A binder for this site had to reconcile two kinds of chemistry. The target, a RelE/ParE family toxin from Chitinophagaceae, presented a strand edge, whose backbone needed precisely aligned hydrogen-bond partners, beside a helical surface where oily and charged side chains lay close together. The binder was a nanobody, and both chains were numbered sequentially rather than by an antibody scheme. All structures were computer models, and the effects on binding were predicted from their interfaces, not measured.

Target sequence: MASKPKEIIVSPLAAKDLDELYHYLQSEFEQIAVEKFNKKWISFLAVIATHPRLFPILNKQKNLRKYAIHPKTLIVYKPSVRAIEIVTVFNNRQNPKNLKLLISRKK

Starting nanobody: QVQLQESGGGLVQAGGSLRLSCAASGSISSDNIAGWYRQAPGKQREFVAISYEDIRVYAGSVKGRFTISRDNAKNTVYLQMNSLEPEDTAVYYCNVNKNGRSYWGQGTQVTVSA

Computed backbone of the complex, before any changes:
């Protein structure tokens, strides 16, 4: 019997990050760019839903993993027993130090 | 071209349940992205739930209370909403992505009273 994919929960931070990314793609590029991102996004979700530990560890203590969906765009997610949480969608061009702050052991 | 019509909204007391339906005028398949969004007065439209094949994605605020489902033979997407709270009050919009194009319904009002 094939196992069912895990449910995926998009955090408020990740939801805001995605909204900003979609808005940027729509304003700066054509609808085709939005389509390309959507395909990559759905493909990524399909993979982690069945293979939650496939991609590299970002922070072992917080059980965070990372995936570069695009050279400048990093997805941070947290697998658990019942579900997978999308924690943030980070764009390295904006401020690479913000990623360290988000995953800092302090606070 | 796809036209979407939401139904099932209304007034319900806190703790109650509603089931929203979204009927599509054209065929939809499991590899089309279908979802629900909502917009409260004075706020931006926010993501609620998405269905794509066997994958279900939920906003954290509705996890465990809302369930998205679909019946592709009937070209219909559903949102079962349980344990409703006043903060769930909004216009709920159906969305379908097909062949790279995004289609939206006109919305159905959900009002949750204390």
């Amino acid at each position: 019997m094939a196992s069912k994919p895990k449910e995926i929960i998009v955090s408020p931070l990740a939801a805001k990050d995605l909204d900003e990314l979609y808005h940027y793609l729509q304003s700066e590029f054509e609808q085709i760019a939005v389509e390309k991102f959507n395909k990559k996004w759905i493909s990524f979700l399909a993979v982690i839903a069945t293979h939650p530990r496939l991609f590299p560890i970002l922070n072992k203590q917080k059980n965070l993993r990372k995936y570069a969906i695009h050279p400048k765009t990093l997805i941070v997610y947290k697998p658990s027993v019942r579900a997978i949480e999308i924690v943030t969608v980070f764009n390295n061009r904006q401020n690479p130090k913000n990623l360290k702050l988000l995953i800092s052991r302090k606070k | 071209q796809v036209q979407l019509q939401e139904s099932g909204g209304g007034l319900v007391q806190a703790g109650g349940s509603l089931r929203l339906s979204c009927a599509a005028s054209g065929s939809i398949s499991s590899d089309n992205i279908a979802g629900w969004y909502r917009q409260a007065p004075g706020k931006q439209r926010e993501f609620v739930a998405i269905s794509y094949e066997d994958i279900r994605v939920y906003a954290g605020s509705v996890k465990g209370r809302f369930t998205i489902s679909r019946d592709n033979a009937k070209n219909t997407v559903y949102l079962q909403m349980n344990s409703l709270e006043p903060e769930d009050t909004a216009v709920y919009y159906c969305n379908v992505n097909k062949n790279g194009r995004s289609y939206w319904g006109q919305g159905t009002q959900v009002t949750v009273s204390a």

In the starting model, the nanobody's CDR2 loop and adjoining framework paired backbone to backbone with target Ile8 and Val10. Binder Ile33 and Tyr52 rested on the target's helical Ile42. This was the first working design.

## Mutant 1: position 97

The first swap put arginine in place of Asn97, a CDR3 residue that only grazed target Asn38. The mutant ranked better and became the working design. Arg97 formed a salt bridge with target Glu35, probably because its long, positive side chain could reach a carboxylate that asparagine could not.

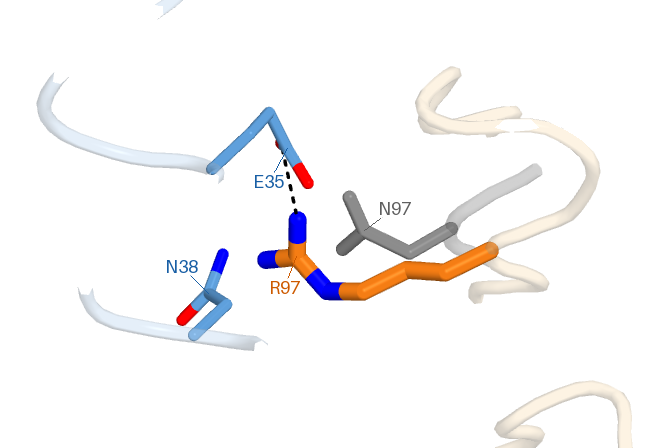
Arginine in place of Asn97 near target Glu35 and Asn38, with the old side chain gray, the new one orange and the target's residues blue. These views use one predicted model apiece and draw its polar contacts as dashes; the description keeps to bonds found in a majority of the models.

## Mutant 2: position 56

Glycine was tried in place of Arg56, whose backbone hydrogen-bonded to target Ile8 from CDR2. Predicted affinity fell, although the bond survived. Glycine's flexibility may have made the pairing strand costlier to hold in shape.

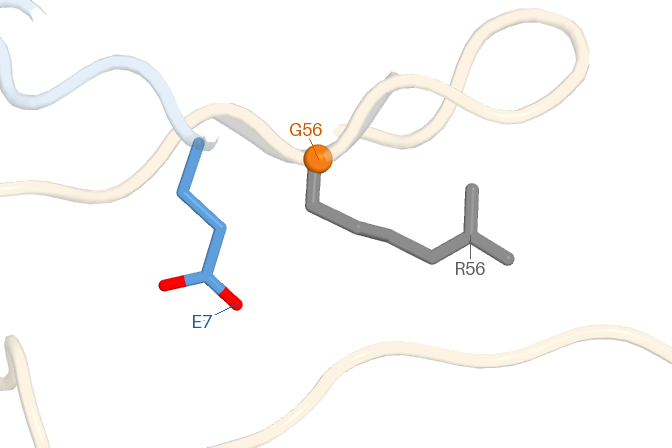
Glycine in place of Arg56, near target Glu7.

## Mutant 3: position 57

Val57 of CDR2 lay against target Ile8 and Leu45, between strand and helix. With phenylalanine in its place, the mutant ranked far worse. No reliable bound arrangement emerged, suggesting that the ring was too large for this hydrophobic niche.

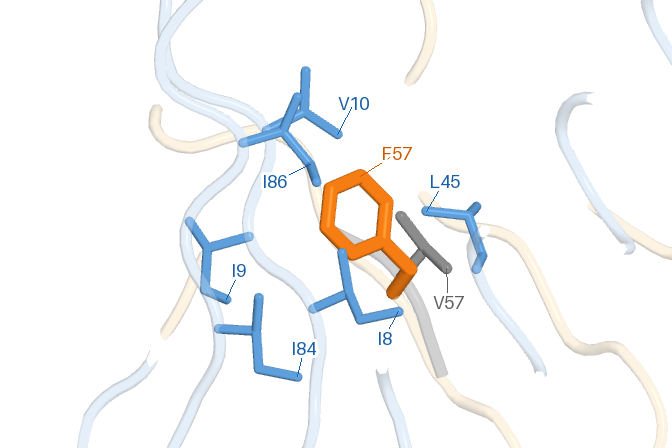
Phenylalanine in place of Val57, laid onto the earlier pose near target Ile8, Val10 and Leu45.

## Mutant 4: positions 55 and 56

Valine went in place of Ile55, which touched target Pro5, Ala46 and Ala49, and leucine in place of Arg56, the backbone partner of target Ile8. Predicted affinity rose, and both swaps were carried forward. Val55 still met the alanines, though not Pro5 in this model, and Leu56 kept the backbone bond. With no new contact, the gain had no evident cause and could not be assigned to either swap.

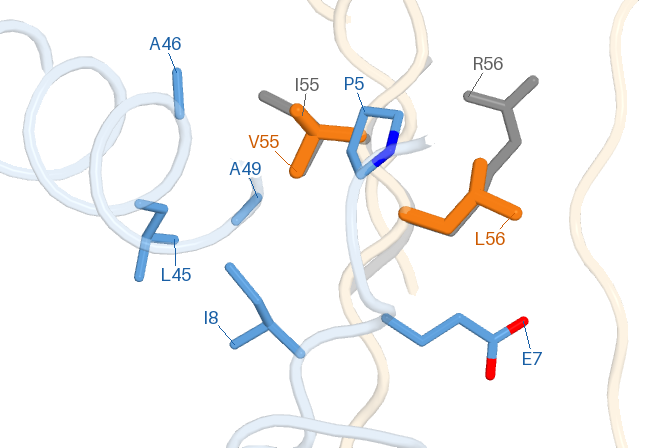
Valine in place of Ile55 and leucine in place of Arg56, with target Pro5, Ile8, Ala46 and Ala49.

## Mutant 5: position 52

Arginine in place of Tyr52 changed a CDR2 residue that covered target Ile42 and Ala46. This mutant ranked worse. Arg52 retained only Ile42, while binder Val55 lost target Ala49, Val57 lost Leu45, and the Arg97 salt bridge disappeared. A flexible, charged chain was probably a poor substitute for a ring on this nonpolar patch.

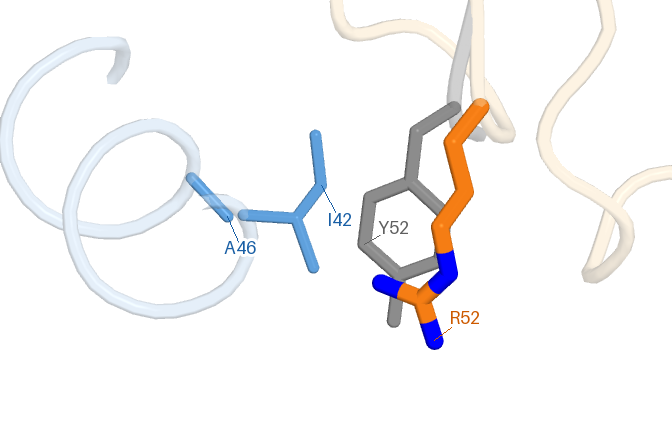
Arginine in place of Tyr52, beside target Ile42 and Ala46.

## Mutant 6: positions 50 and 57

Two CDR2 swaps came together: phenylalanine in place of Ile50, which brushed target Ile42, and glutamate in place of Val57, which sat against Ile8 and Leu45. Predicted affinity fell sharply, and the model could not place the nanobody with confidence. Burying a carboxylate among hydrocarbons is costly, but the added bulk at position 50 may also have contributed.

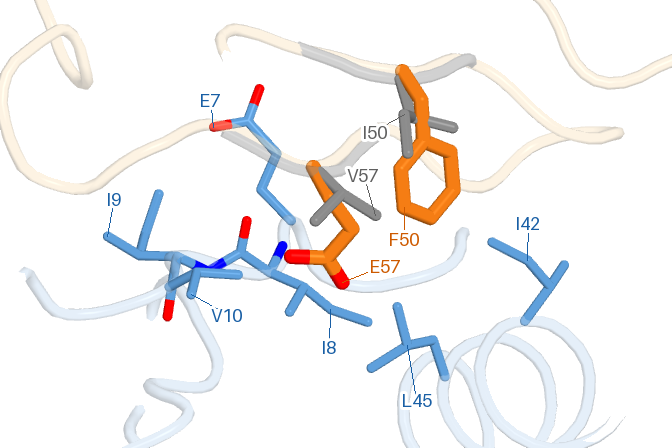
Phenylalanine in place of Ile50 and glutamate in place of Val57, laid onto the earlier pose near target Ile8, Ile42 and Leu45.

## Mutant 7: position 57

Phenylalanine in place of Val57 was tried again, now alongside Val55 and Leu56, with the valine still touching target Ile8 and Leu45. The mutant ranked far worse and had no dependable pose. The neighboring swaps had apparently made no room for a ring.

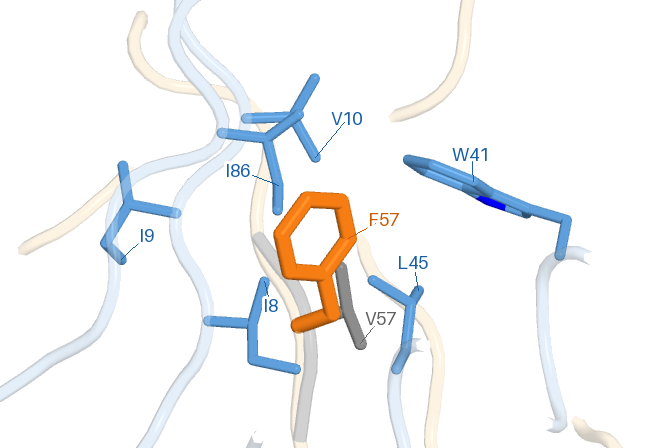
Phenylalanine in place of Val57, laid onto the earlier pose near target Ile8, Trp41 and Leu45.

## Mutant 8: positions 55 and 97

Alanine stood in place of Val55, which contacted target Ala46 and Ala49, and methionine in place of Arg97, which paired with Glu35 and leaned on Asn38. Predicted affinity dropped steeply, leaving the binding geometry uncertain. One swap removed nonpolar surface and the other removed the salt bridge's positive charge, so either could have been responsible.

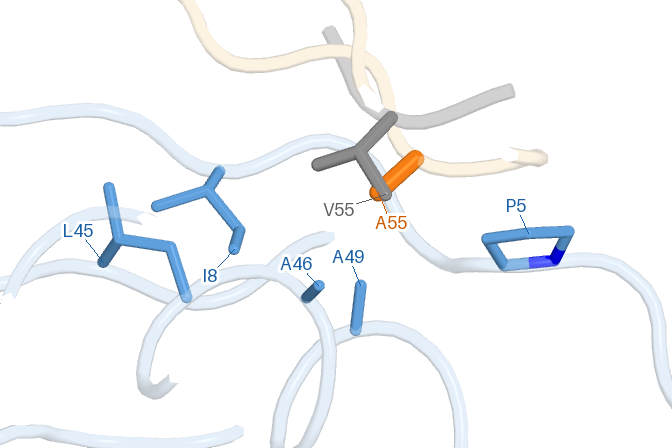
Alanine in place of Val55, near target Pro5, Ala46 and Ala49.

## Mutant 9: positions 52 and 58

This mutant carried phenylalanine in place of Tyr52, the ring over target Ile42 and Ala46, and proline in place of Tyr58. That CDR2 tyrosine touched target Glu7 and Ile9 and bonded through its backbone to Ile8 and Val10. The mutant ranked far worse, with no convincing complex. Proline was the likelier cause, since it lacks the amide hydrogen used in strand pairing, but neither swap was tested alone.

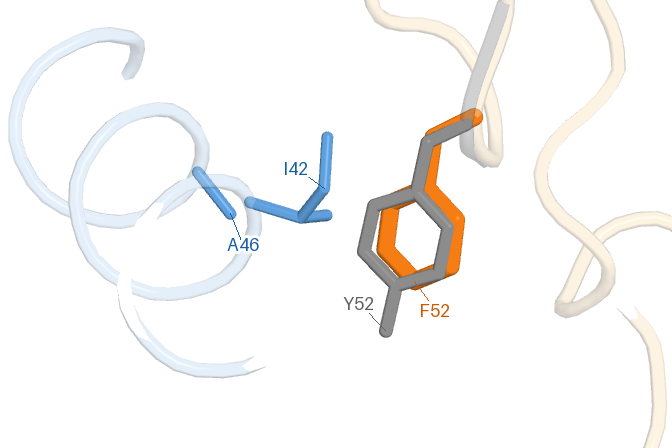
Phenylalanine in place of Tyr52, laid onto the earlier pose beside target Ile42 and Ala46.

## Mutant 10: positions 56 and 97

Two starting residues returned: arginine in place of Leu56, which bonded to target Ile8, and asparagine in place of Arg97, which engaged Glu35 and Asn38. Predicted affinity fell. The backbone bond persisted, but Asn97 only skimmed Asn38. Loss of the salt bridge was a plausible reason, consistent with the first mutant.

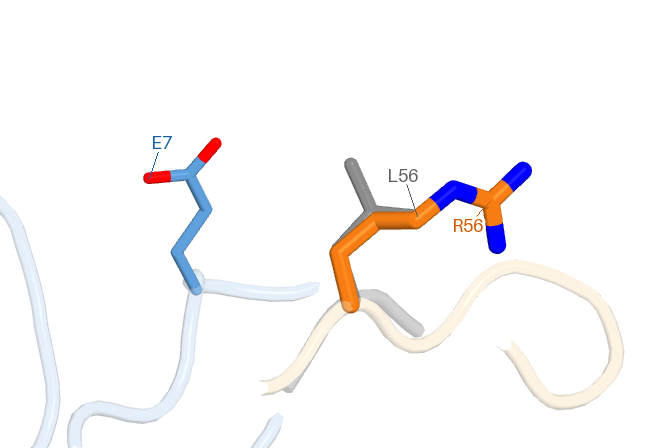
Arginine in place of Leu56, near target Glu7.

## Mutant 11: positions 56 and 58

Phenylalanine was placed at both Leu56 and Tyr58, which paired with the target strand, the tyrosine also touching Glu7 and Ile9. The mutant ranked worse. Both new residues preserved the local contacts, yet binder Val57 lost target Leu45 and Arg97 lost its salt bridge. The nanobody may have shifted, though the contacts did not reveal which swap was responsible.

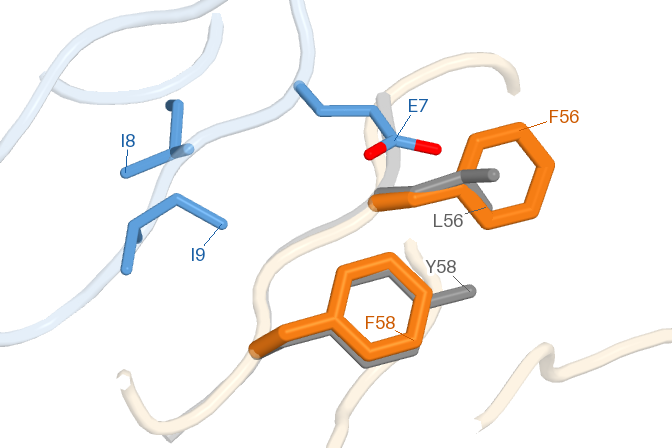
Phenylalanine in place of both Leu56 and Tyr58, along target Glu7, Ile8 and Ile9.

## Mutant 12: position 100

Leucine in place of Gly100 added a side chain where CDR3 made only faint contact with target Glu35. Predicted affinity rose, and this mutant became the working design. Leu100 settled against target Ile32, Glu35 and Lys36. It probably buried previously unused surface, since even charged residues offer hydrocarbon stems for packing.

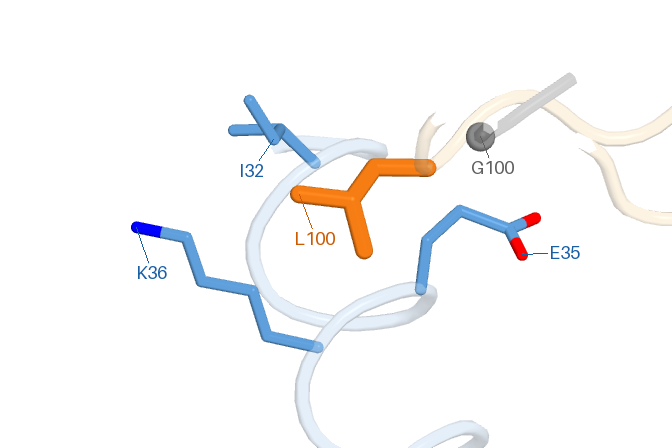
Leucine in place of Gly100, with target Ile32, Glu35 and Lys36.

## Mutant 13: positions 33 and 59

Tryptophan went in place of Ile33, a CDR1 contact with target Ile42, and isoleucine in place of Ala59, at the fringe of target Val10. The mutant ranked far worse. Each new residue touched what its predecessor had, but binder Arg97 came away from target Asn38, and Leu100 from Lys36. The added bulk, perhaps the tryptophan's, may have pushed CDR3 off the helix.

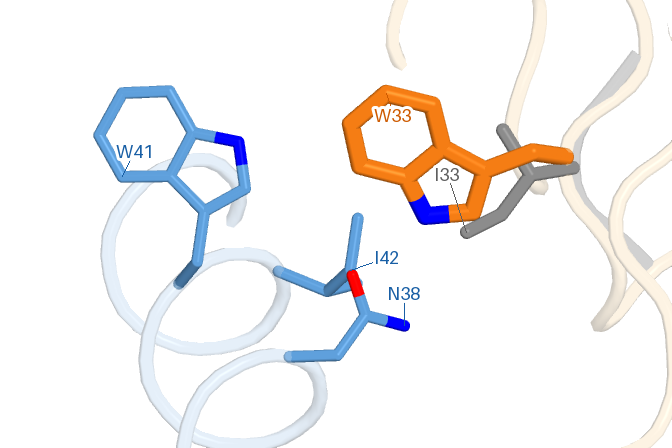
Tryptophan in place of Ile33 near target Asn38, Trp41 and Ile42, with the old binder laid onto the new pose.

## Mutant 14: position 33

Valine in place of Ile33 shortened the side chain resting on target Ile42. Predicted affinity was essentially unchanged, and the working design kept isoleucine. Val33 still reached Ile42, while binder Leu100 gained target Lys39 and Tyr58 lost Ile9. Either branched side chain seemed sufficient here.

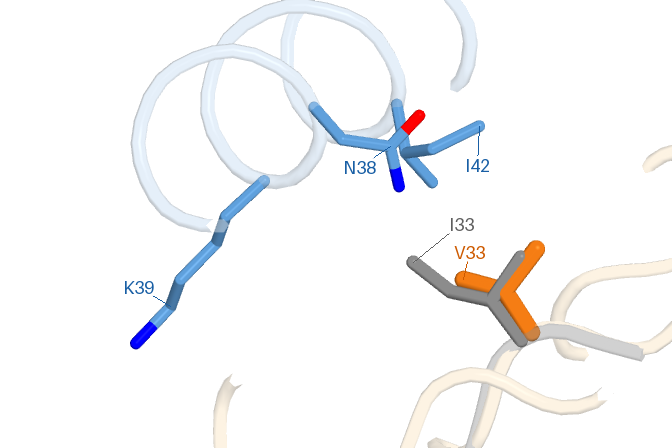
Valine in place of Ile33, near target Asn38, Lys39 and Ile42.

## Mutant 15: position 55

In the working design, Val55 nestled among target Pro5, Ala46 and Ala49. Glycine in its place ranked far worse and gave no trustworthy pose. Removing the side chain probably left this patch uncovered and loosened the loop, which also made the earlier alanine more suspect.

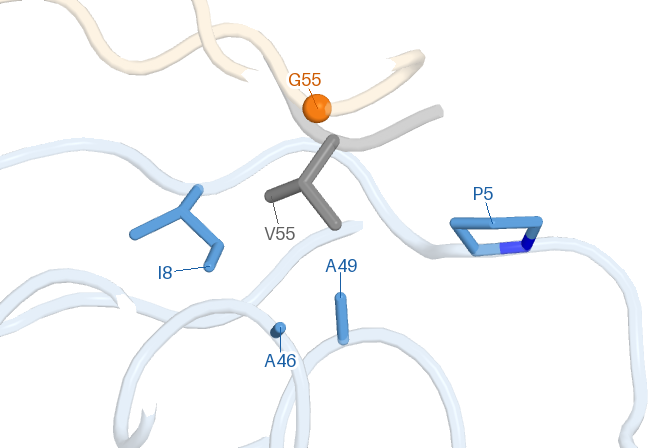
Glycine in place of Val55, near target Pro5, Ala46 and Ala49.

## Mutant 16: positions 31 and 57

The swaps were glutamate in place of Asp31, a CDR1 residue barely reaching target Lys39, and alanine in place of Val57, which spanned Ile8 and Leu45. Predicted affinity fell by a wide margin. Glu31 found no stable partner, and Ala57 kept only Ile8. Binder Tyr58 also lost target Ile9, and Leu100 lost Glu35. An underfilled niche at position 57 was a reasonable explanation, though the swaps were not separated.

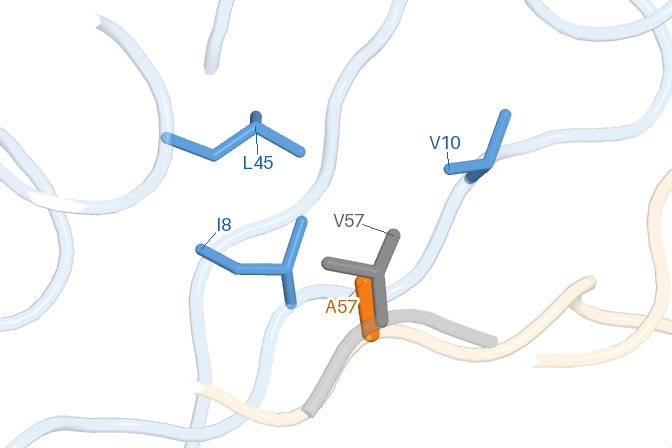
Alanine in place of Val57, with target Ile8, Val10 and Leu45.

## Mutant 17: positions 54 and 58

Isoleucine was tried in place of Asp54, a CDR2 neighbor of target Pro5, with leucine in place of Tyr58, the strand-pairing residue over Glu7 and Ile9. The mutant ranked worse. Ile54 exchanged the Pro5 contact for a backbone bond to target Lys6, and binder Val55 traded Ala49 for Ile8. Leu58 maintained the pairing and touched Ile9, but missed Glu7. The lost packing from either swap may have outweighed the new bond.

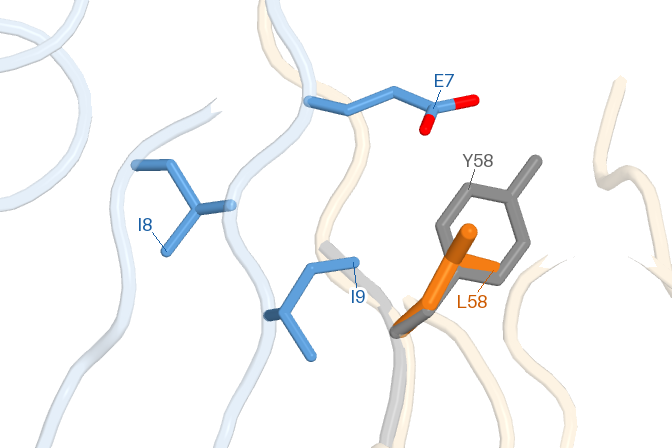
Leucine in place of Tyr58, beside target Glu7, Ile8 and Ile9.

## Mutant 18: position 56

Lysine in place of Leu56 put a charge on the residue whose backbone bonded to target Ile8. The mutant ranked about level with the working design, which kept leucine. The bond remained, suggesting that this position contributed mainly through its backbone.

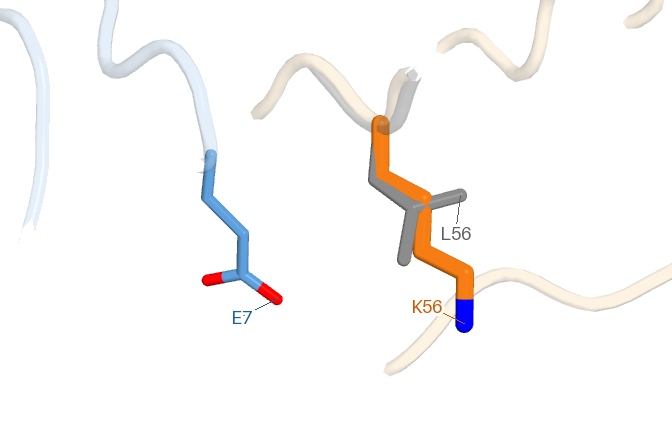
Lysine in place of Leu56, near target Glu7.

## What the target favored

The best design was mutant 12, which ranked far better than the start and had a confidently predicted interface. It carried valine in place of Ile55, leucine in place of Arg56, arginine in place of Asn97 and leucine in place of Gly100.

Final nanobody: QVQLQESGGGLVQAGGSLRLSCAASGSISSDNIAGWYRQAPGKQREFVAISYEDVLVYAGSVKGRFTISRDNAKNTVYLQMNSLEPEDTAVYYCNVRKNLRSYWGQGTQVTVSA

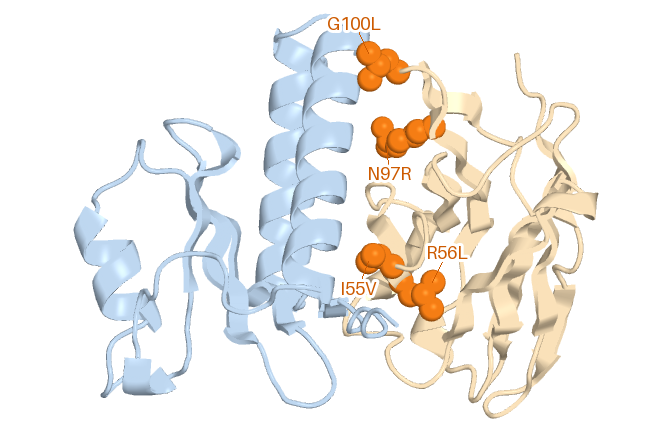
The final complex, with the target pale blue, the binder pale orange and the side chains that differ from the start as orange spheres.

The predictions favored intact backbone pairing of binder positions 56, 58 and 60 with target Ile8 and Val10. Leucine and lysine served equally at 56, and tyrosine remained the choice at 58. Beside that strand, they favored compact, branched hydrophobic residues: valine at 57 against target Ile8 and Leu45, and valine or isoleucine at 55 against Ala46 and Ala49. Target Ile42 was best covered by tyrosine at 52 and isoleucine or valine at 33. Farther along the helix, the models preferred a long positive side chain at 97 for Glu35, and leucine at 100 against Ile32, Glu35 and Lys36.

The clearest things to avoid were glycine at 55 or 56, phenylalanine at 57 and arginine at 52. The predictions also argued against alanine at 55, alanine or glutamate at 57, proline at 58 and tryptophan at 33, although each of these appeared only alongside another swap.